User: The target is an HTH asnC-type domain-containing protein from Cerasibacillus: MACVNDTQLSGTDKKILAVIKNKALSTEKIAEEVGLPLFKVRSRLRELKSNGYIIEKDSLYQVNPTVNEE

The starting binder is an antibody Fv: VH: DVKLVESGGGLVKLGGSLKLSCAASGFTFSKSIMSWVRQTPEKRLELVATIDNSGDEAYHPDTMKGRFTISRDNAKNTLYLQMSSLKSEDTALYYCARTAPGYSFAFDYWGQGTTLTVSS VL: DVVMTQTPLSLPVSLGDPASISCRSSQSLLSSEGNTYLHWYLQKPGQSPKLLIYKVSNRFSGVPDKFSGSGSGTDFTLKISRVEAEDQGVYFCSQHLEGPITFGGGTKLEIK

A model of the two together, with the target as the first chain:
Amino acid sequence: MACVNDTQLSGTDKKILAVIKNKALSTEKIAEEVGLPLFKVRSRLRELKSNGYIIEKDSLYQVNPTVNEE
Amino acid sequence: DVKLVESGGGLVKLGGSLKLSCAASGFTFSKSIMSWVRQTPEKRLELVATIDNSGDEAYHPDTMKGRFTISRDNAKNTLYLQMSSLKSEDTALYYCARTAPGYSFAFDYWGQGTTLTVSS
Amino acid sequence: DVVMTQTPLSLPVSLGDPASISCRSSQSLLSSEGNTYLHWYLQKPGQSPKLLIYKVSNRFSGVPDKFSGSGSGTDFTLKISRVEAEDQGVYFCSQHLEGPITFGGGTKLEIK
């Protein structure tokens, strides 16, 4: 499983990853907790998923369990 | 009692600048996503800008980019819109709006608006 | 940008009659998670817009049950079962799925 370089993560990306570190959340809940507009969070989740940081399971997002642990 | 009160509108010449303010009360402003939405004389509604709860991230549609800057001061419960290089199409009624995550991120409260008129 | 098209632009209605307003989006408003971010706002004469219906069919707090929303994908409808004088104003649909958030052109409802 590929590790993604932390220097490519935005501050927004790090907030999202922190929110789902130990739980799986819907897009709406992530956006509510990080305090960002829905469309912005949707864009970042797509990118994080494409880059392997997160997975989507049953319409919930969680940290990819095969990525380096934090 | 959510309350949003816009101010700072007026008559400005082409190419001019103006700063709008929106005073917020009745809710935890620092936890809320805020937007500016304008209504043209033709009654069309357009998003002008959106800002996250902390003020760290702003979004401006391409048509506004480079001329308008949204900002906030959470200590003063105030939202701002700095406008520059004003054009005639910027003539509109400018609303401050709150995003409601509990209502599927709809705009659940709008202020009364402040009018900007750009004269030739 | 997602284009929102409303019809009709002007809707004169007799007092007590039903009304129906159509909203069409240029692309599906359905998220991969099964949510449809289509909202309706009402702007009464001399007032700012107010949230009426969120997520297609859910009435905002205090909105009477004579208002109902329906639709899916790209086609949406707002219905008013019996129009009263206080229902006059401009109705806007809006999509909040994609940035920038965009609005329909509005439908002006008035008693004829």

Where does it sit?

Reply: VH covers the target's G35, L36 and P37 loop, and both chains reach the neighboring helical residues E28, L38 and F39. Binder residues are marked VH or VL, and numbering is sequential along each chain. All structures and binding effects here are model predictions, so experiments might show something different.

User: Is predicted binding tighter or looser after VH S104M?

Reply: Looser. In CDR-H3, serine only grazes target E28, while methionine rests against it. VL N35 gains a hydrogen bond to that glutamate, but VL E33 loses its packing and backbone hydrogen bond with target T27. The extra bulk may unsettle that neighboring grip.

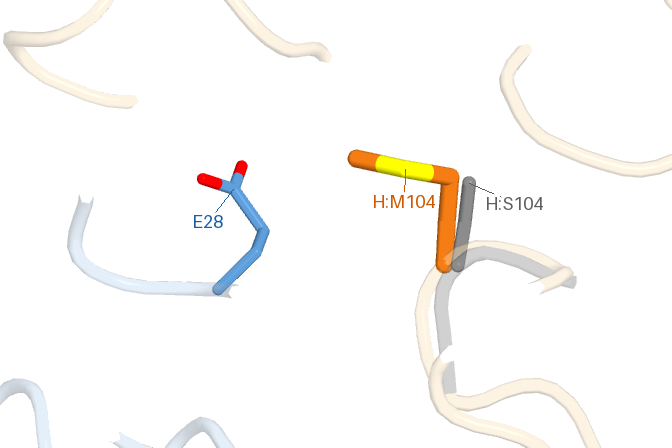
VH S104M beside target E28, with the old side chain gray, the new one orange and the target blue. Each close-up shows one of several predicted models, with close polar atoms joined by dashes; the text goes by what most predictions agree on, which may be fewer bonds.

User: Give a verdict on VH T50W with VL N35Y: tighter, looser, or the same?

Reply: Much looser, by prediction. VH T50 lies against target P37, and VL N35 brushes target E28. With both enlarged, the binder cannot be placed reliably. Crowding is plausible, but neither mutation can be blamed alone.

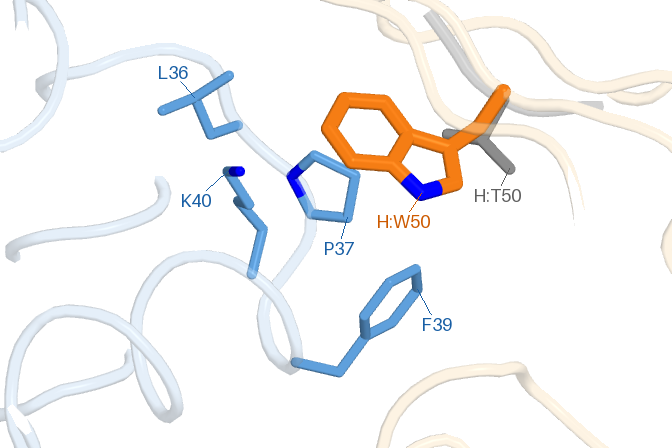
VH T50W with target L36, P37, F39 and K40.

User: Which direction does binding move with VH I33W?

Reply: Downward, in the model. This CDR-H1 isoleucine covers target G35, L36 and P37. Tryptophan keeps the latter two but leaves the glycine, suggesting a poorer fit to the loop despite a new salt bridge from VH E57 to target K40.

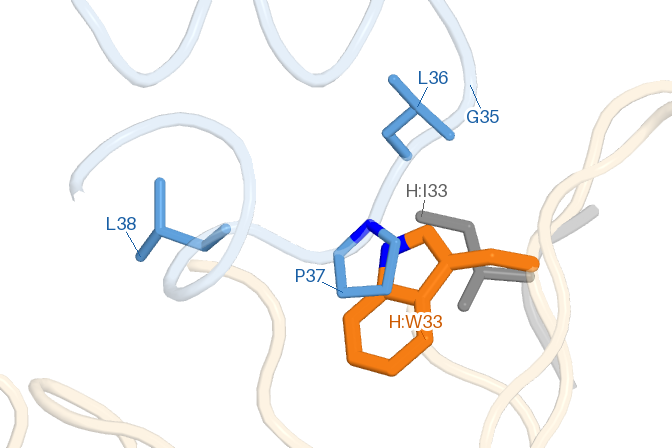
VH I33W with target G35, L36, P37 and L38.

User: True or false: VH F105M strengthens binding.

Reply: False; predicted binding weakens. The CDR-H3 phenylalanine meets target E28, A31 and L38, and methionine trades the E28 contact for E32. VH S104 and VL K55 gain polar contacts with target E28, but these apparently cannot replace a flat ring's packing.

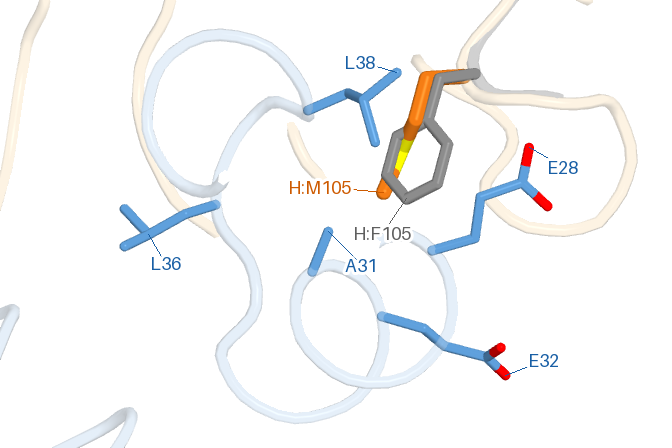
VH F105M with target E28, A31, E32 and L38.

User: What is the expected outcome of VH I33F?

Reply: Probably greatly diminished binding. Where isoleucine fits against target G35, L36 and P37, phenylalanine yields no dependable arrangement of the complex. Together with the tryptophan mutant, this suggests that aromatic rings are too bulky here.

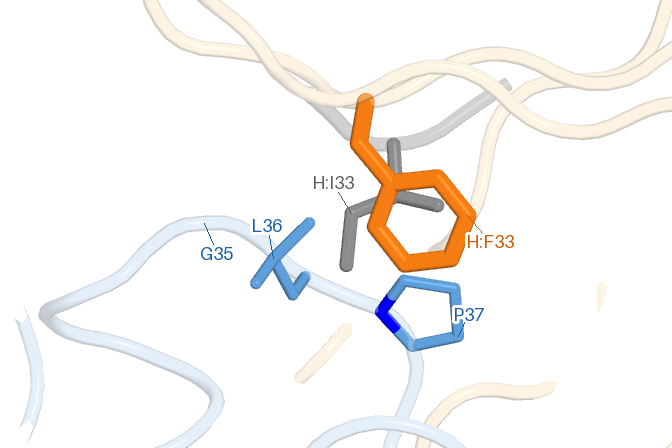
VH I33F with target G35, L36 and P37.

User: Is binding preserved in the mutant combining VH T50Y and VL Y37N?

Reply: No, it is predicted to fall sharply. VH T50 touches target P37, while VL Y37 in CDR-L1 hydrogen-bonds to target E28 and lies against E28 and L38. The mutant's placement is uncertain, so added bulk in VH, the lost ring in VL, or both could be responsible.

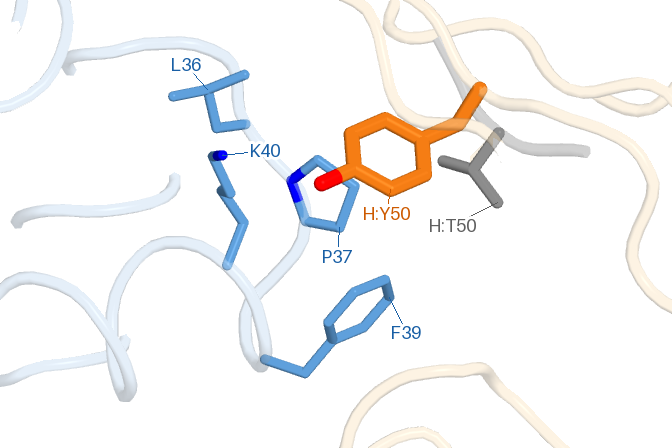
VH T50Y with target L36, P37, F39 and K40.

User: Tighter or looser after VH E57D?

Reply: Tighter, by prediction, making this the best design so far. In CDR-H2, aspartate keeps glutamate's hydrogen bond to target T12 and contact with L36, and adds a salt bridge to target K40. Being one carbon shorter, it may hold the same charge in a better place.

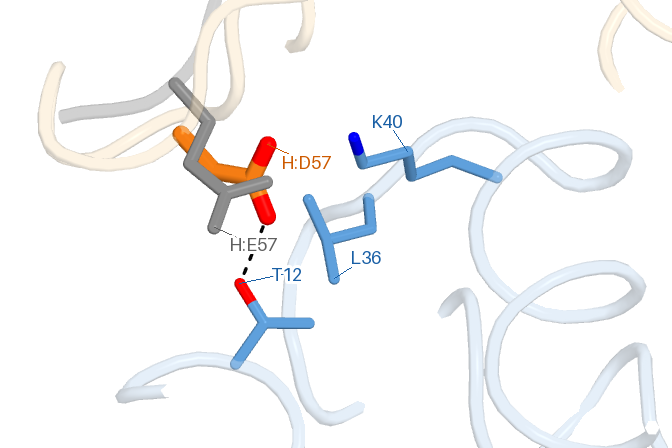
VH E57D with target T12, L36 and K40.

User: With that carried forward, what is the verdict on VH D52F?

Reply: Much looser in the model. In this background, VH D52 pairs with target K15 and touches L36. Phenylalanine contacts target L36, P37 and K40 but gives up that salt bridge, and VH D57 loses its hold on target L36 and K40. The ring seems to displace a useful neighbor.

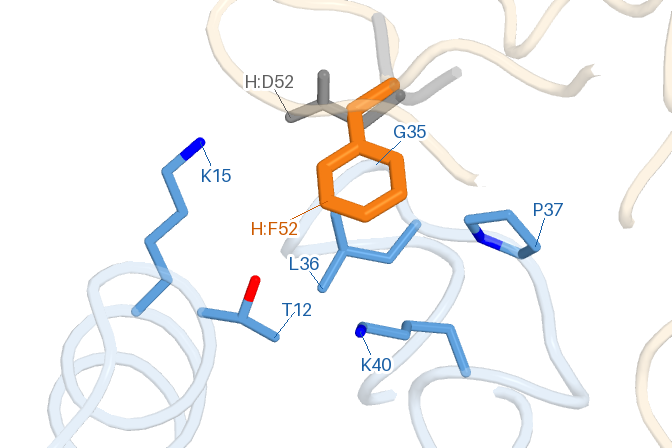
VH D52F with target K15, L36, P37 and K40.

User: Which direction does binding move with VH I33W now that VH D57 is present?

Reply: Steeply downward, the model predicts. Isoleucine still spans target G35, L36 and P37, whereas the tryptophan mutant has no trustworthy placement. The shorter acid apparently does nothing to make room for a ring.

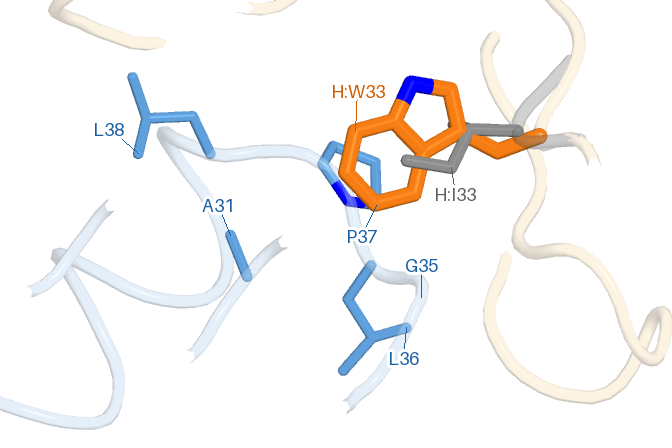
VH I33W with target A31, G35, L36, P37 and L38.

User: True or false: VH F105Y strengthens binding.

Reply: False; computed binding gets far weaker. Phenylalanine here contacts target E28, A31, E32, P37 and L38. Tyrosine swaps the packing against both glutamates for hydrogen bonds to their backbone. VL N35 also bonds to target E28, but packing is lost between VH N53 and target G35, and between VL E33 and target S59. Accommodating the hydroxyl may shift the wider interface.

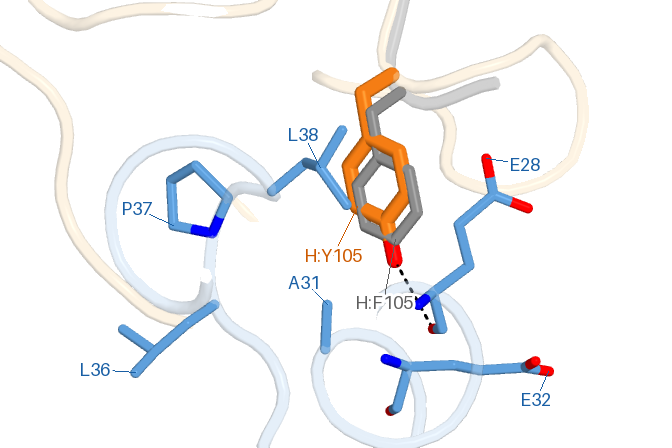
VH F105Y with target E28, A31, E32, P37 and L38.

User: What is the expected outcome of VH I33V?

Reply: Probably improved binding, and it joins VH E57D in the best design so far. Valine touches target G35, L36 and P37 just as isoleucine does, so the contacts do not explain the gain. A preference for a compact side chain would fit both this and the aromatic mutants.

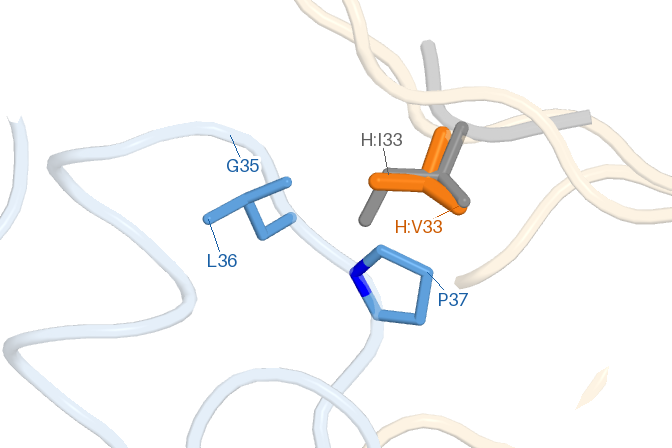
VH I33V with target G35, L36 and P37.

User: Is binding preserved on adding VH D52S and VH G102S?

Reply: Preserved and improved, by prediction, so both are carried forward. VH S52 gives up aspartate's salt bridge to target K15 and only skims target G35 and L36. At VH position 102 in CDR-H3, neither residue makes a lasting target contact. Less crowding or a less flexible loop might help, but the contacts offer no clear cause, and neither mutation is tested alone.

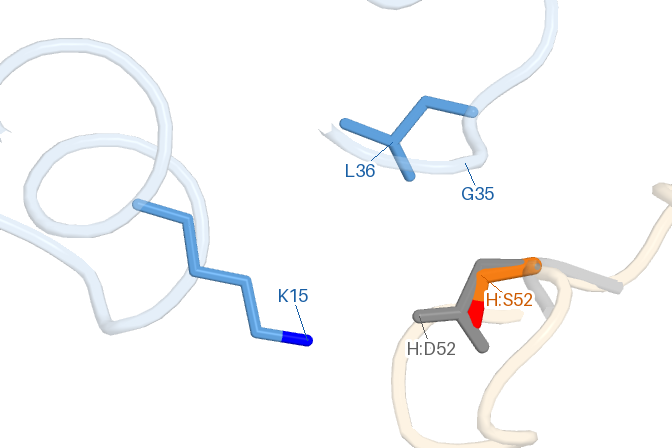
VH D52S with target K15, G35 and L36.

User: Tighter or looser after VH D57E with VH F105Y?

Reply: Predicted to be looser than the best design so far. Glutamate keeps its contacts with target T12 and L36 but loses the K40 salt bridge. Tyrosine again bonds to the backbone of target E28 and E32, dropping its packing against the latter. VH V33 leaves target G35, while VL S32 gains a hydrogen bond to target E56. The earlier single mutants suggest that both changes contribute.

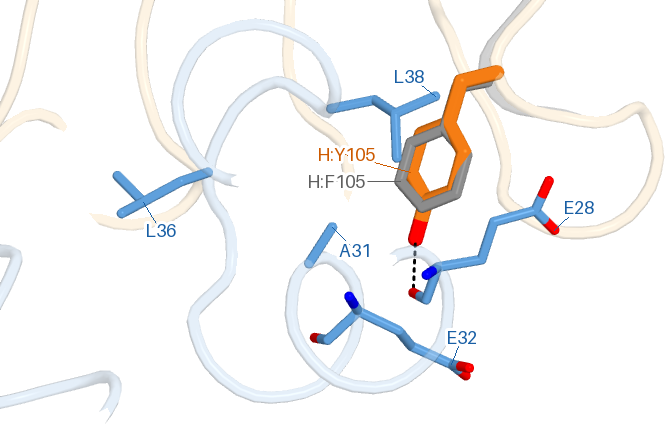
VH F105Y with target E28, A31, E32 and L38.

User: Give a verdict on VH Y59M: tighter, looser, or the same?

Reply: About the same in the model, so tyrosine stays. It leans on target F39 from CDR-H2, while methionine also reaches target P37 and K40. Meanwhile, VH D57 switches its salt bridge from target K40 to K15. The gains and losses may cancel.

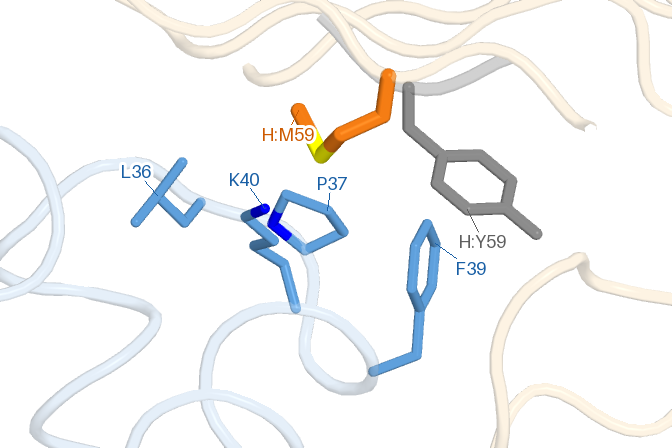
VH Y59M with target L36, P37, F39 and K40.

User: Which direction does binding move with VL Y37W?

Reply: Downward, by prediction. Tryptophan keeps tyrosine's packing against target E28 and L38 but loses the hydrogen bond to E28. VL E33 also loses its packing and backbone bond with target T27 and, although it bonds to target Y61, approaches the like-charged target E56. Tyrosine's hydroxyl and smaller ring may both matter.

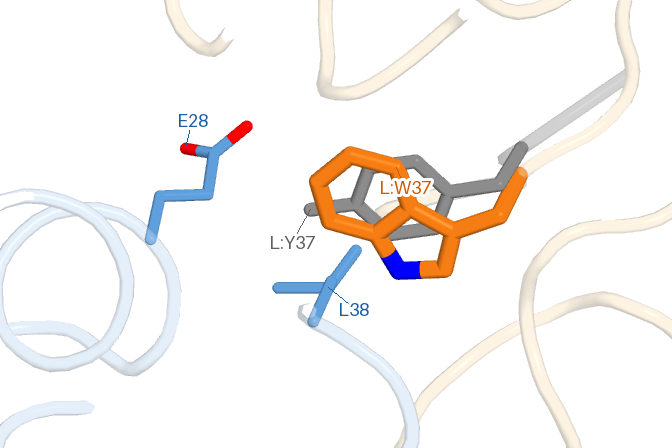
VL Y37W with target E28 and L38.

User: Which design is best overall?

Reply: The one carrying VH I33V, D52S, E57D and G102S, with VL unchanged: VH: DVKLVESGGGLVKLGGSLKLSCAASGFTFSKSVMSWVRQTPEKRLELVATISNSGDDAYHPDTMKGRFTISRDNAKNTLYLQMSSLKSEDTALYYCARTAPSYSFAFDYWGQGTTLTVSS VL: DVVMTQTPLSLPVSLGDPASISCRSSQSLLSSEGNTYLHWYLQKPGQSPKLLIYKVSNRFSGVPDKFSGSGSGTDFTLKISRVEAEDQGVYFCSQHLEGPITFGGGTKLEIK

It is predicted to bind far better than the start, with a confidently modelled interface.

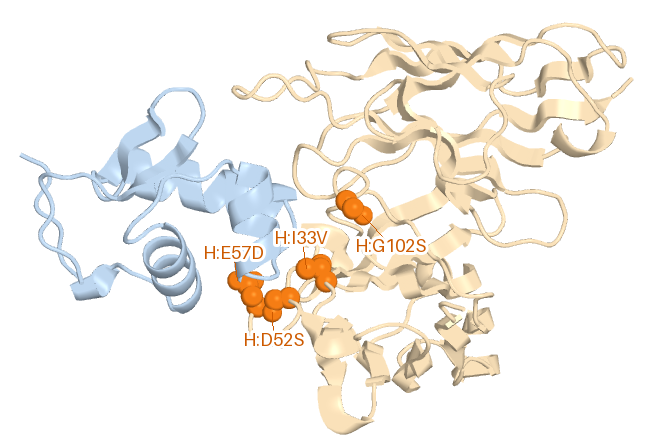
The final complex, with the target pale blue, the binder pale orange and the side chains that differ from the start as orange spheres.

User: What does this target want from a binder?

Reply: The predictions favor compact residues against the target's G35 to P37 loop: valine at VH 33, threonine at VH 50, and VH N53 bonding backbone to backbone with target G35. Serines at VH 52 and 102 are favored as a pair.

Around target E28 and L38, they favor a plain aromatic ring at VH F105 and a hydrogen-bonding one at VL Y37. VL I101 and VH Y59 cover target F39, with methionine tolerated at the latter position.

Acidic side chains meet the surrounding positive charges: VH D56 pairs with target K15, the short VH D57 with target K40, and VL E98 with target R42 and R46. VL E33 adds hydrogen bonds to target T27.

The predictions disfavor aromatics at VH 33 and 52, and possibly at VH 50, where they appear only in double mutants. They also argue against methionine or tyrosine at VH 105, tryptophan at VL 37, and methionine at VH 104, all of which gain contacts at the expense of existing ones.